The target is an ester cyclase from Solirubrobacter.

Target sequence: MTNTALVHRYLEAWNTGDLDAFDALIAPDYVNHSPGLPDPQPGPEGLKPIVAAMRRDTPDLRFELLRIVDGGDHVCVHTRVHPFNALQMQIERIHDDQIAEHWRVTQP

Starting minibinder: MTEEEERKYLRALEALSFIEIGEILIMMYEKSGDSEIKEEVKKLLKNLKELVKAFIKSNSVGIFF

Modelled complex:
Amino acid sequence: MTNTALVHRYLEAWNTGDLDAFDALIAPDYVNHSPGLPDPQPGPEGLKPIVAAMRRDTPDLRFELLRIVDGGDHVCVHTRVHPFNALQMQIERIHDDQIAEHWRVTQP
Amino acid sequence: MTEEEERKYLRALEALSFIEIGEILIMMYEKSGDSEIKEEVKKLLKNLKELVKAFIKSNSVGIFF
């Protein structure tokens, strides 16, 4: 699977709330470095509750993919987050066709 | 911690995240020589500057994940 295809599937799972999809996309030792995130569990089980909660609080939440810069081991991803119209830059570390680490900043 | 103090703390964590991403982008550039990655570093630094200006004005915009 290409890094681009992996990113598309990852964002699709977010946008549809298909939590079971994360089992294949997210590494078992996954670490989320997002600022303000209190001590998440590793792996998909640390991500799924966050996705569910955000989609519950914002049912029309959608990450629009704007750009992918594929660096091989790391992928830089630009998204627009609806309905907030916020721009994000994310870094995904890829290992064995899974997202193993995640960093995120929002443009001021 | 007051709500305002918590917001300032979270903005500081966001600034640290910009630095961490910058370090990763530099590593990616050193590995590949890809000028597209170099342009991402420039974008990141511009956005970090804007974040710092927003702190000075006591303004903040943040979206988690």

All structures and binding outcomes here are computational predictions, and none has been measured.

The first variant changed the binder by S17->A, K43->E and F64->Q, and the predicted effect was positive. In the binder's second helix, K43 had held a positive charge near the target's R67. Glutamate turned that likely repulsion into a salt bridge, although binder E36 lost its own bridge to R67. A17 kept serine's contact with target P35, and position 64 had no lasting contact either way. The charge reversal was the likeliest contributor, and this variant became the current lead.

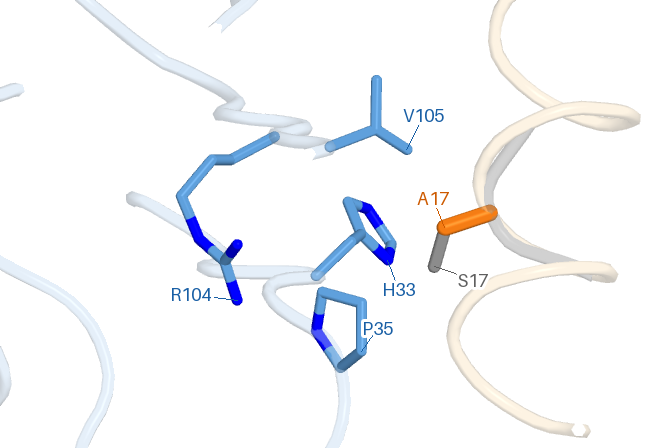
S17->A near target P35 and V105, with the old side chain gray, the new one orange and target residues blue. Here and below, any dashes link polar atoms that lie close in one sampled model; the text follows the consensus of the predictions, so the two can differ.

Adding I26->D, N47->D and I63->P also had a positive predicted effect. The binder shifted, and P63, in its tail loop, settled against target F84, A86 and T106, where isoleucine had found no steady partner. Proline's rigid ring may have suited this largely nonpolar patch. Position 47 moved from target Q107 to H78, while 26 stayed out of contact. All three substitutions were carried forward in the current lead.

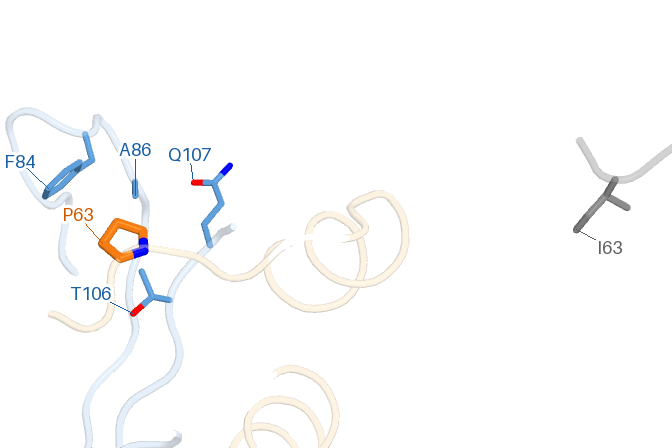
I63->P beside target F84, A86 and T106, with the old binder overlaid on the new pose.

With D47->E, S60->E and Q64->L, the predicted effect was neutral. The longer E47 formed a salt bridge with target R67 and a hydrogen bond to H78, L64's backbone bonded to target R104, and position 60 stayed peripheral. These extra polar contacts brought no clear gain, so the current lead stood.

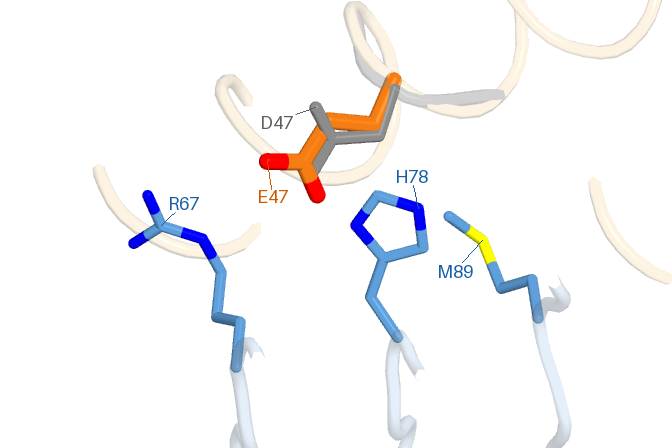
D47->E near target R67, H78 and M89.

F18->W, E20->L and P63->Y together had a negative predicted effect. In the first helix, W18 and L20 kept their predecessors' partners, target V105 and W103. Y63 still met target F84 and A86 but lost T106, hinting that the compact proline fitted better.

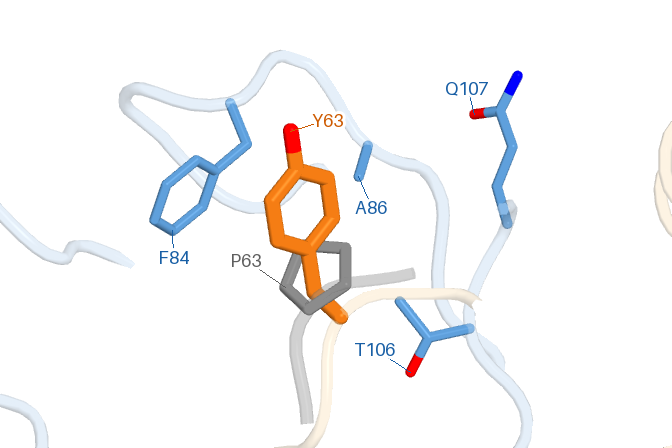
P63->Y beside target F84, A86 and T106.

For E40->R, L48->F and S58->T, the predicted effect was negligible. R40 gave up the salt bridge to target R67 and bonded to the backbone of target I68, while binder E43 bridged to R67 instead, perhaps compensating. F48 and T58 remained against target M89 and P108, respectively. The current lead was kept.

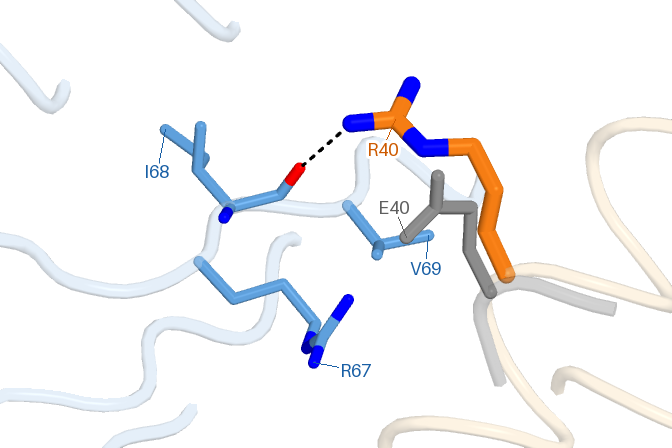
E40->R near target R67, I68 and V69.

The predicted effect of L13->V, L25->F and Q64->R was negative. F25 added target M89 to leucine's partners, C76 and I91, but binder I21 lost M89 and binder M27 lost target H74. The larger ring may have displaced its neighbours. V13 still touched target P35, and R64 only brushed target R104.

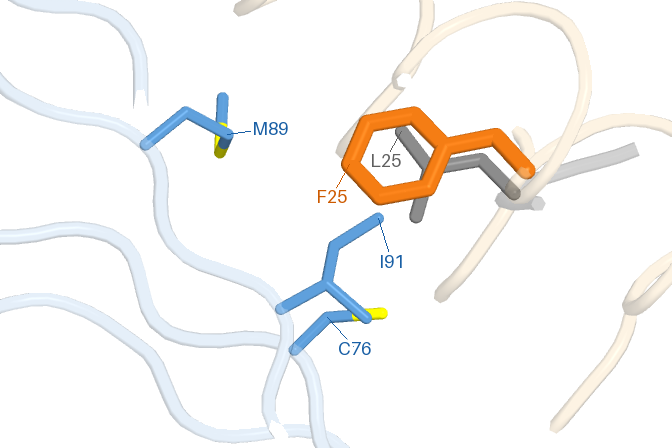
L25->F among target C76, M89 and I91.

Next came E14->D, E40->D and S60->E, with essentially no predicted effect. In the first helix, E14 had formed a salt bridge with target R104, touched V105 and bonded to the T106 backbone. The shorter aspartate lost that grip, D40 lost its bridge to target R67, and E60 remained marginal. Neither bridge appeared essential, though the current lead stayed in place.

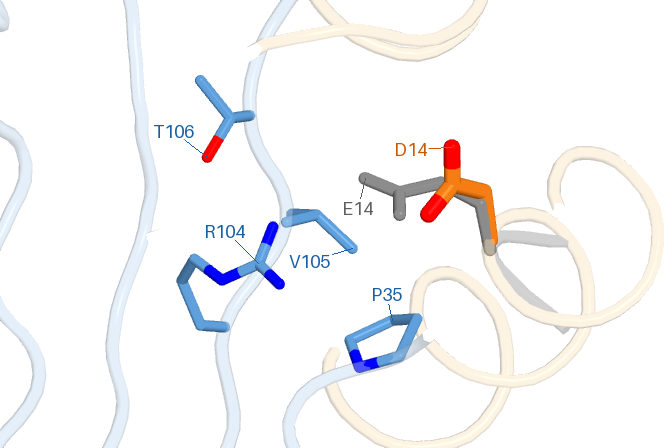
E14->D near target R104, V105 and T106.

Combining E14->F, L51->Y and Q64->L produced a strongly negative predicted effect. F14 traded glutamate's contacts for one with target P35. In the second helix, L51 had rested against target L87 and Q107, whereas tyrosine reached further and hydrogen-bonded to H78 and the Q88 backbone. Binder I21 lost target M89, so crowding was a possible cause. L64 had been tolerated earlier, making it a weaker suspect.

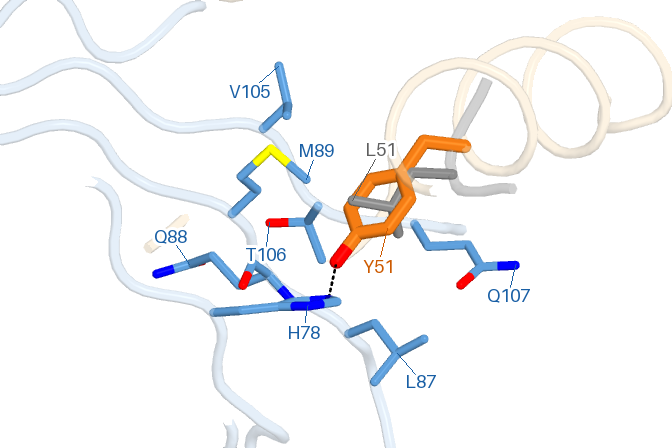
L51->Y among target H78, L87, Q88 and Q107.

E14->W, E40->Q and L51->H came out negative in the prediction. The binder's new tryptophan lay across target P35, R104, V105 and T106 without glutamate's polar bonds, and Q40 could not form a salt bridge with target R67. H51 hydrogen-bonded to target H78, as tyrosine had. Rings at 14 and 51 had again coincided with a decline, though their effects could not be separated.

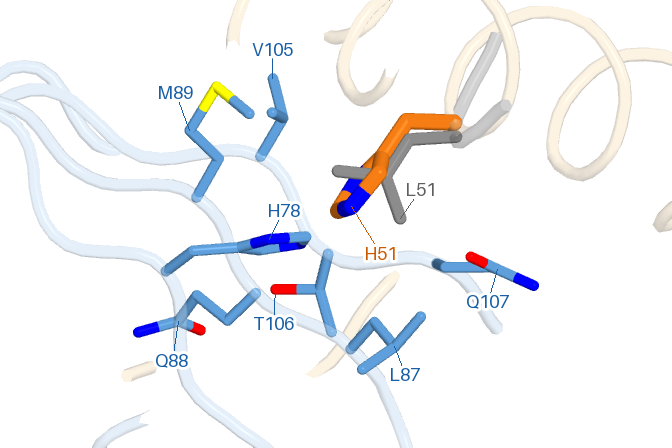
L51->H near target H78, L87 and Q88.

For M27->K, L44->N and D47->N, the predicted effect was strongly negative, and the binder could no longer be placed reliably. L44 had sat in the middle of the second helix against target R67, V69, C76 and M89, a mostly nonpolar spot that probably suited asparagine poorly. The changes to M27 and D47, previously against target H74 and H78, may also have contributed.

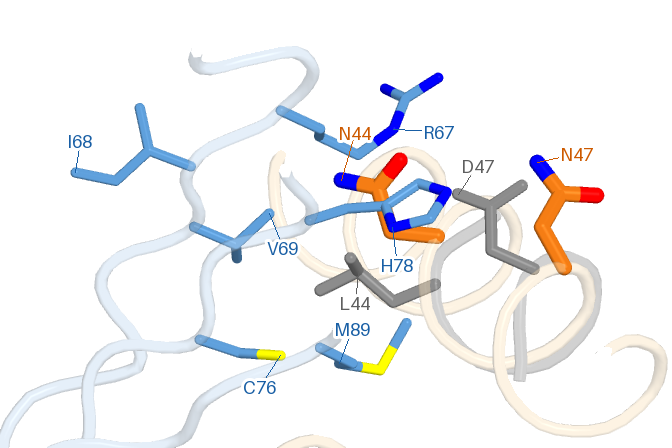
L44->N and D47->N near target R67, C76, H78 and M89, with the variant overlaid on the earlier pose.

In the tail, S58->L, G62->D and P63->D gave a negative predicted effect. L58 kept serine's contact with target P108, but neither aspartate found a stable partner. Proline's contacts with target F84, A86 and T106 vanished, consistent with that patch disfavoring a charge. Binder E14 also lost its bridge to target R104.

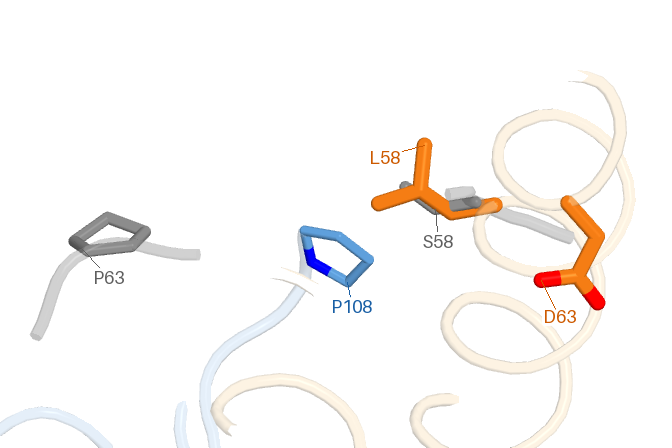
P63->D and S58->L with target P108, the old binder overlaid on the new pose.

The set F18->Y, L44->K and L48->A had a large negative predicted effect, leaving no dependable model of the complex. Lysine put a positive charge where leucine had met nonpolar side chains and target R67. Alanine shortened a side chain that had covered target M89, and tyrosine added a hydroxyl where F18 had touched target V105. Any of these could have weakened the hydrophobic core of the interface.

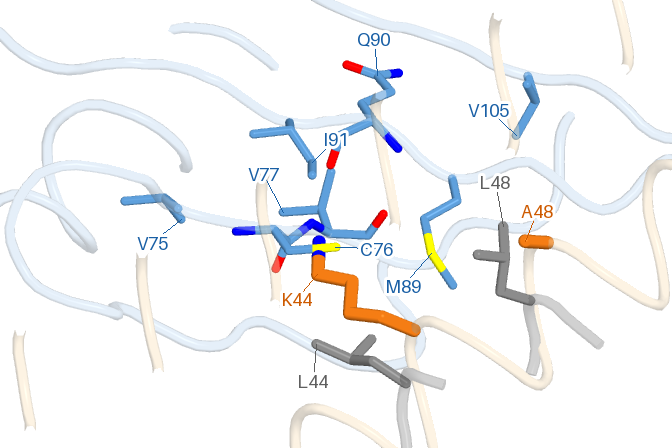
L44->K and L48->A near target C76, M89 and I91, with the variant overlaid on the earlier pose.

After L13->V, F18->I and S60->H, the predicted effect was close to nil. I18 kept the contact with target V105, suggesting that an aromatic ring was unnecessary there. V13 slipped off target P35, and H60 only grazed target P108. The current lead was unchanged.

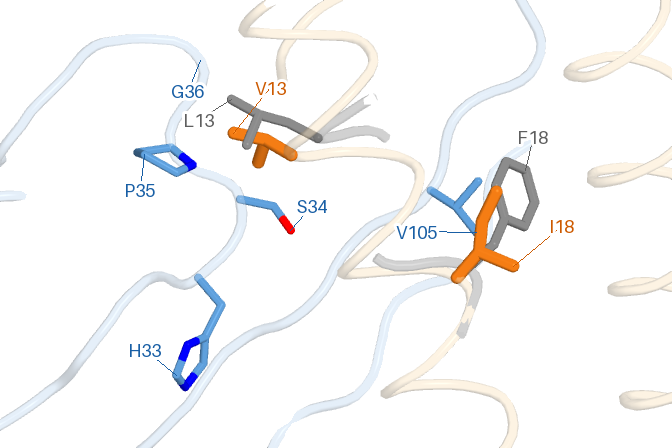
L13->V and F18->I near target H33, S34, P35 and V105.

I21->S, L48->I and F65->W were strongly negative in predicted effect. I21 had been the centre of the first helix's interface, touching target M89, I91, W103, R104 and V105, and the small, polar serine scarcely reached that surface. The terminal F65 had nestled against target W14, M54 and F63, all of which tryptophan lost. I48 still met target M89, so the other two substitutions were likelier causes.

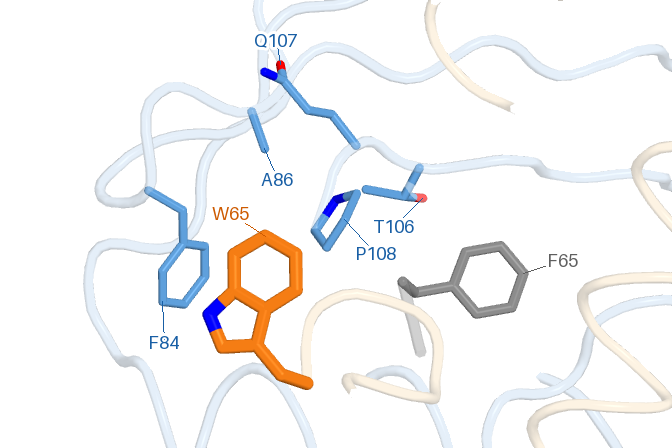
F65->W near target F84, T106 and P108, with the old binder overlaid on the new pose.

With A17->I, M28->W and F55->L, the predicted effect was sharply negative. I17 extended from target P35 to W103 and V105, W28 spread beyond target H74 and C76 to V69, G71 and V75, and L55 met target P108. Meanwhile, binder I24 and M27 both lost target H74. The added bulk may have disturbed the first helix's fit.

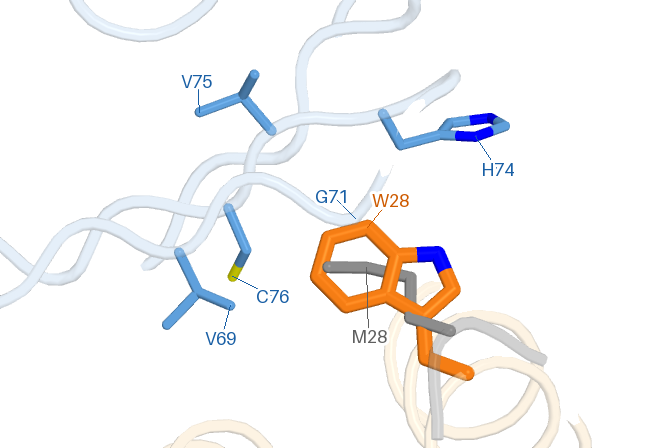
M28->W against target V69, H74 and C76.

E14->L, L44->F and A54->V had a heavily negative predicted effect, with no trustworthy placement of the binder. Phenylalanine kept position 44 nonpolar but may have been too large for the space by target V69, C76 and M89. L14 could not reproduce glutamate's polar bonds, while A54 had only skimmed target Q107 and P108.

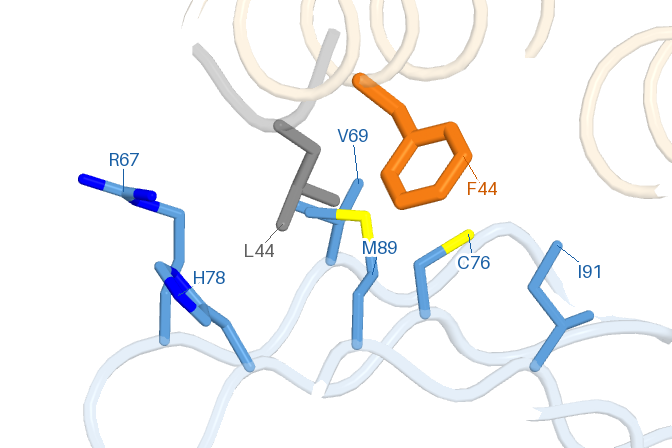
L44->F among target R67, V69, C76 and M89.

The predicted effect of E14->Y, L51->K and Q64->E was strongly negative, and the binding arrangement was too uncertain to interpret. Tyrosine removed the acid beside target R104, and lysine put a charge where leucine had touched target L87. Either was a more plausible cause than the change at the loosely engaged position 64.

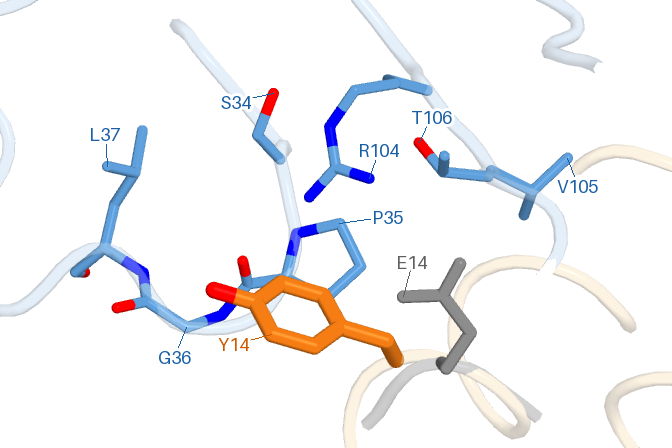
E14->Y near target P35, R104 and T106, with the variant overlaid on the earlier pose.

F18->W, I24->W and G62->N yielded a large negative predicted effect. W24 kept target H74 and I91 but lost W103, and binder L25 and M27 lost their contacts with I91 and H74, respectively, suggesting crowding. W18 stayed on target V105. N62 gained a hydrogen bond to the target's T106 backbone, while binder P63 lost target F84.

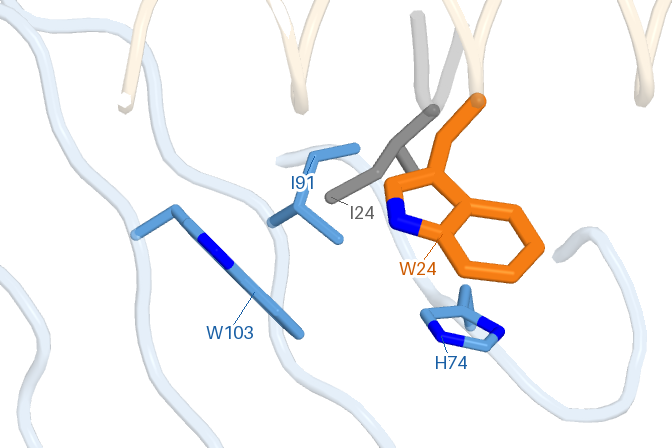
I24->W among target H74, I91 and W103.

The best design overall was the second variant, carrying S17->A, I26->D, K43->E, N47->D, I63->P and F64->Q. Its predicted binding was far better than the starting design's, with a confidently modelled interface.

Final sequence: MTEEEERKYLRALEALAFIEIGEILDMMYEKSGDSEIKEEVKELLKDLKELVKAFIKSNSVGPQF

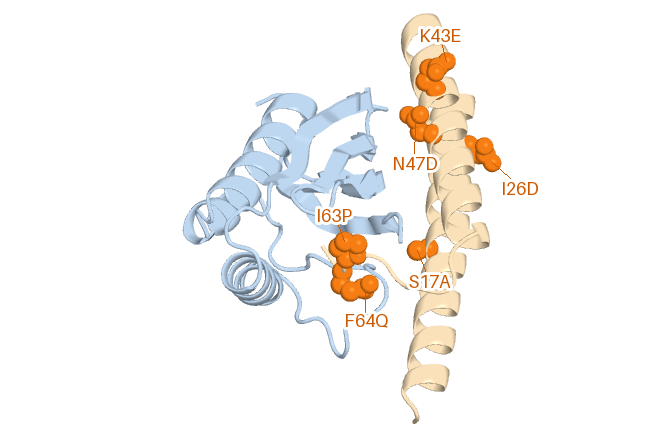
The final complex, with the target pale blue, the binder pale orange and side chains that differ from the start as orange spheres.

Because substitutions always came in groups, the lessons for single positions are inferences. The predictions favor medium-sized hydrophobic side chains at binder positions 21, 24, 25, 28, 44, 48 and 51, covering the target's strands around V69, H74, C76, L87, M89, I91, W103 and V105. Leucine at 44 stood out, since every variant that replaced it lost a reliable pose. Position 18 accepted phenylalanine or isoleucine against target V105, and 48 tolerated phenylalanine. In the tail, the predictions favor P63 against target F84 and A86, and F65 against target W14, M54 and F63.

Around that core, they favor an acid at binder position 14, near target R104, and glutamate over lysine at 43, near target R67, with more freedom at 40, 47 and 60. They argue against polar or charged residues in the core and against bulky rings at 14, 24, 25, 28 and 51, even where those rings add contacts.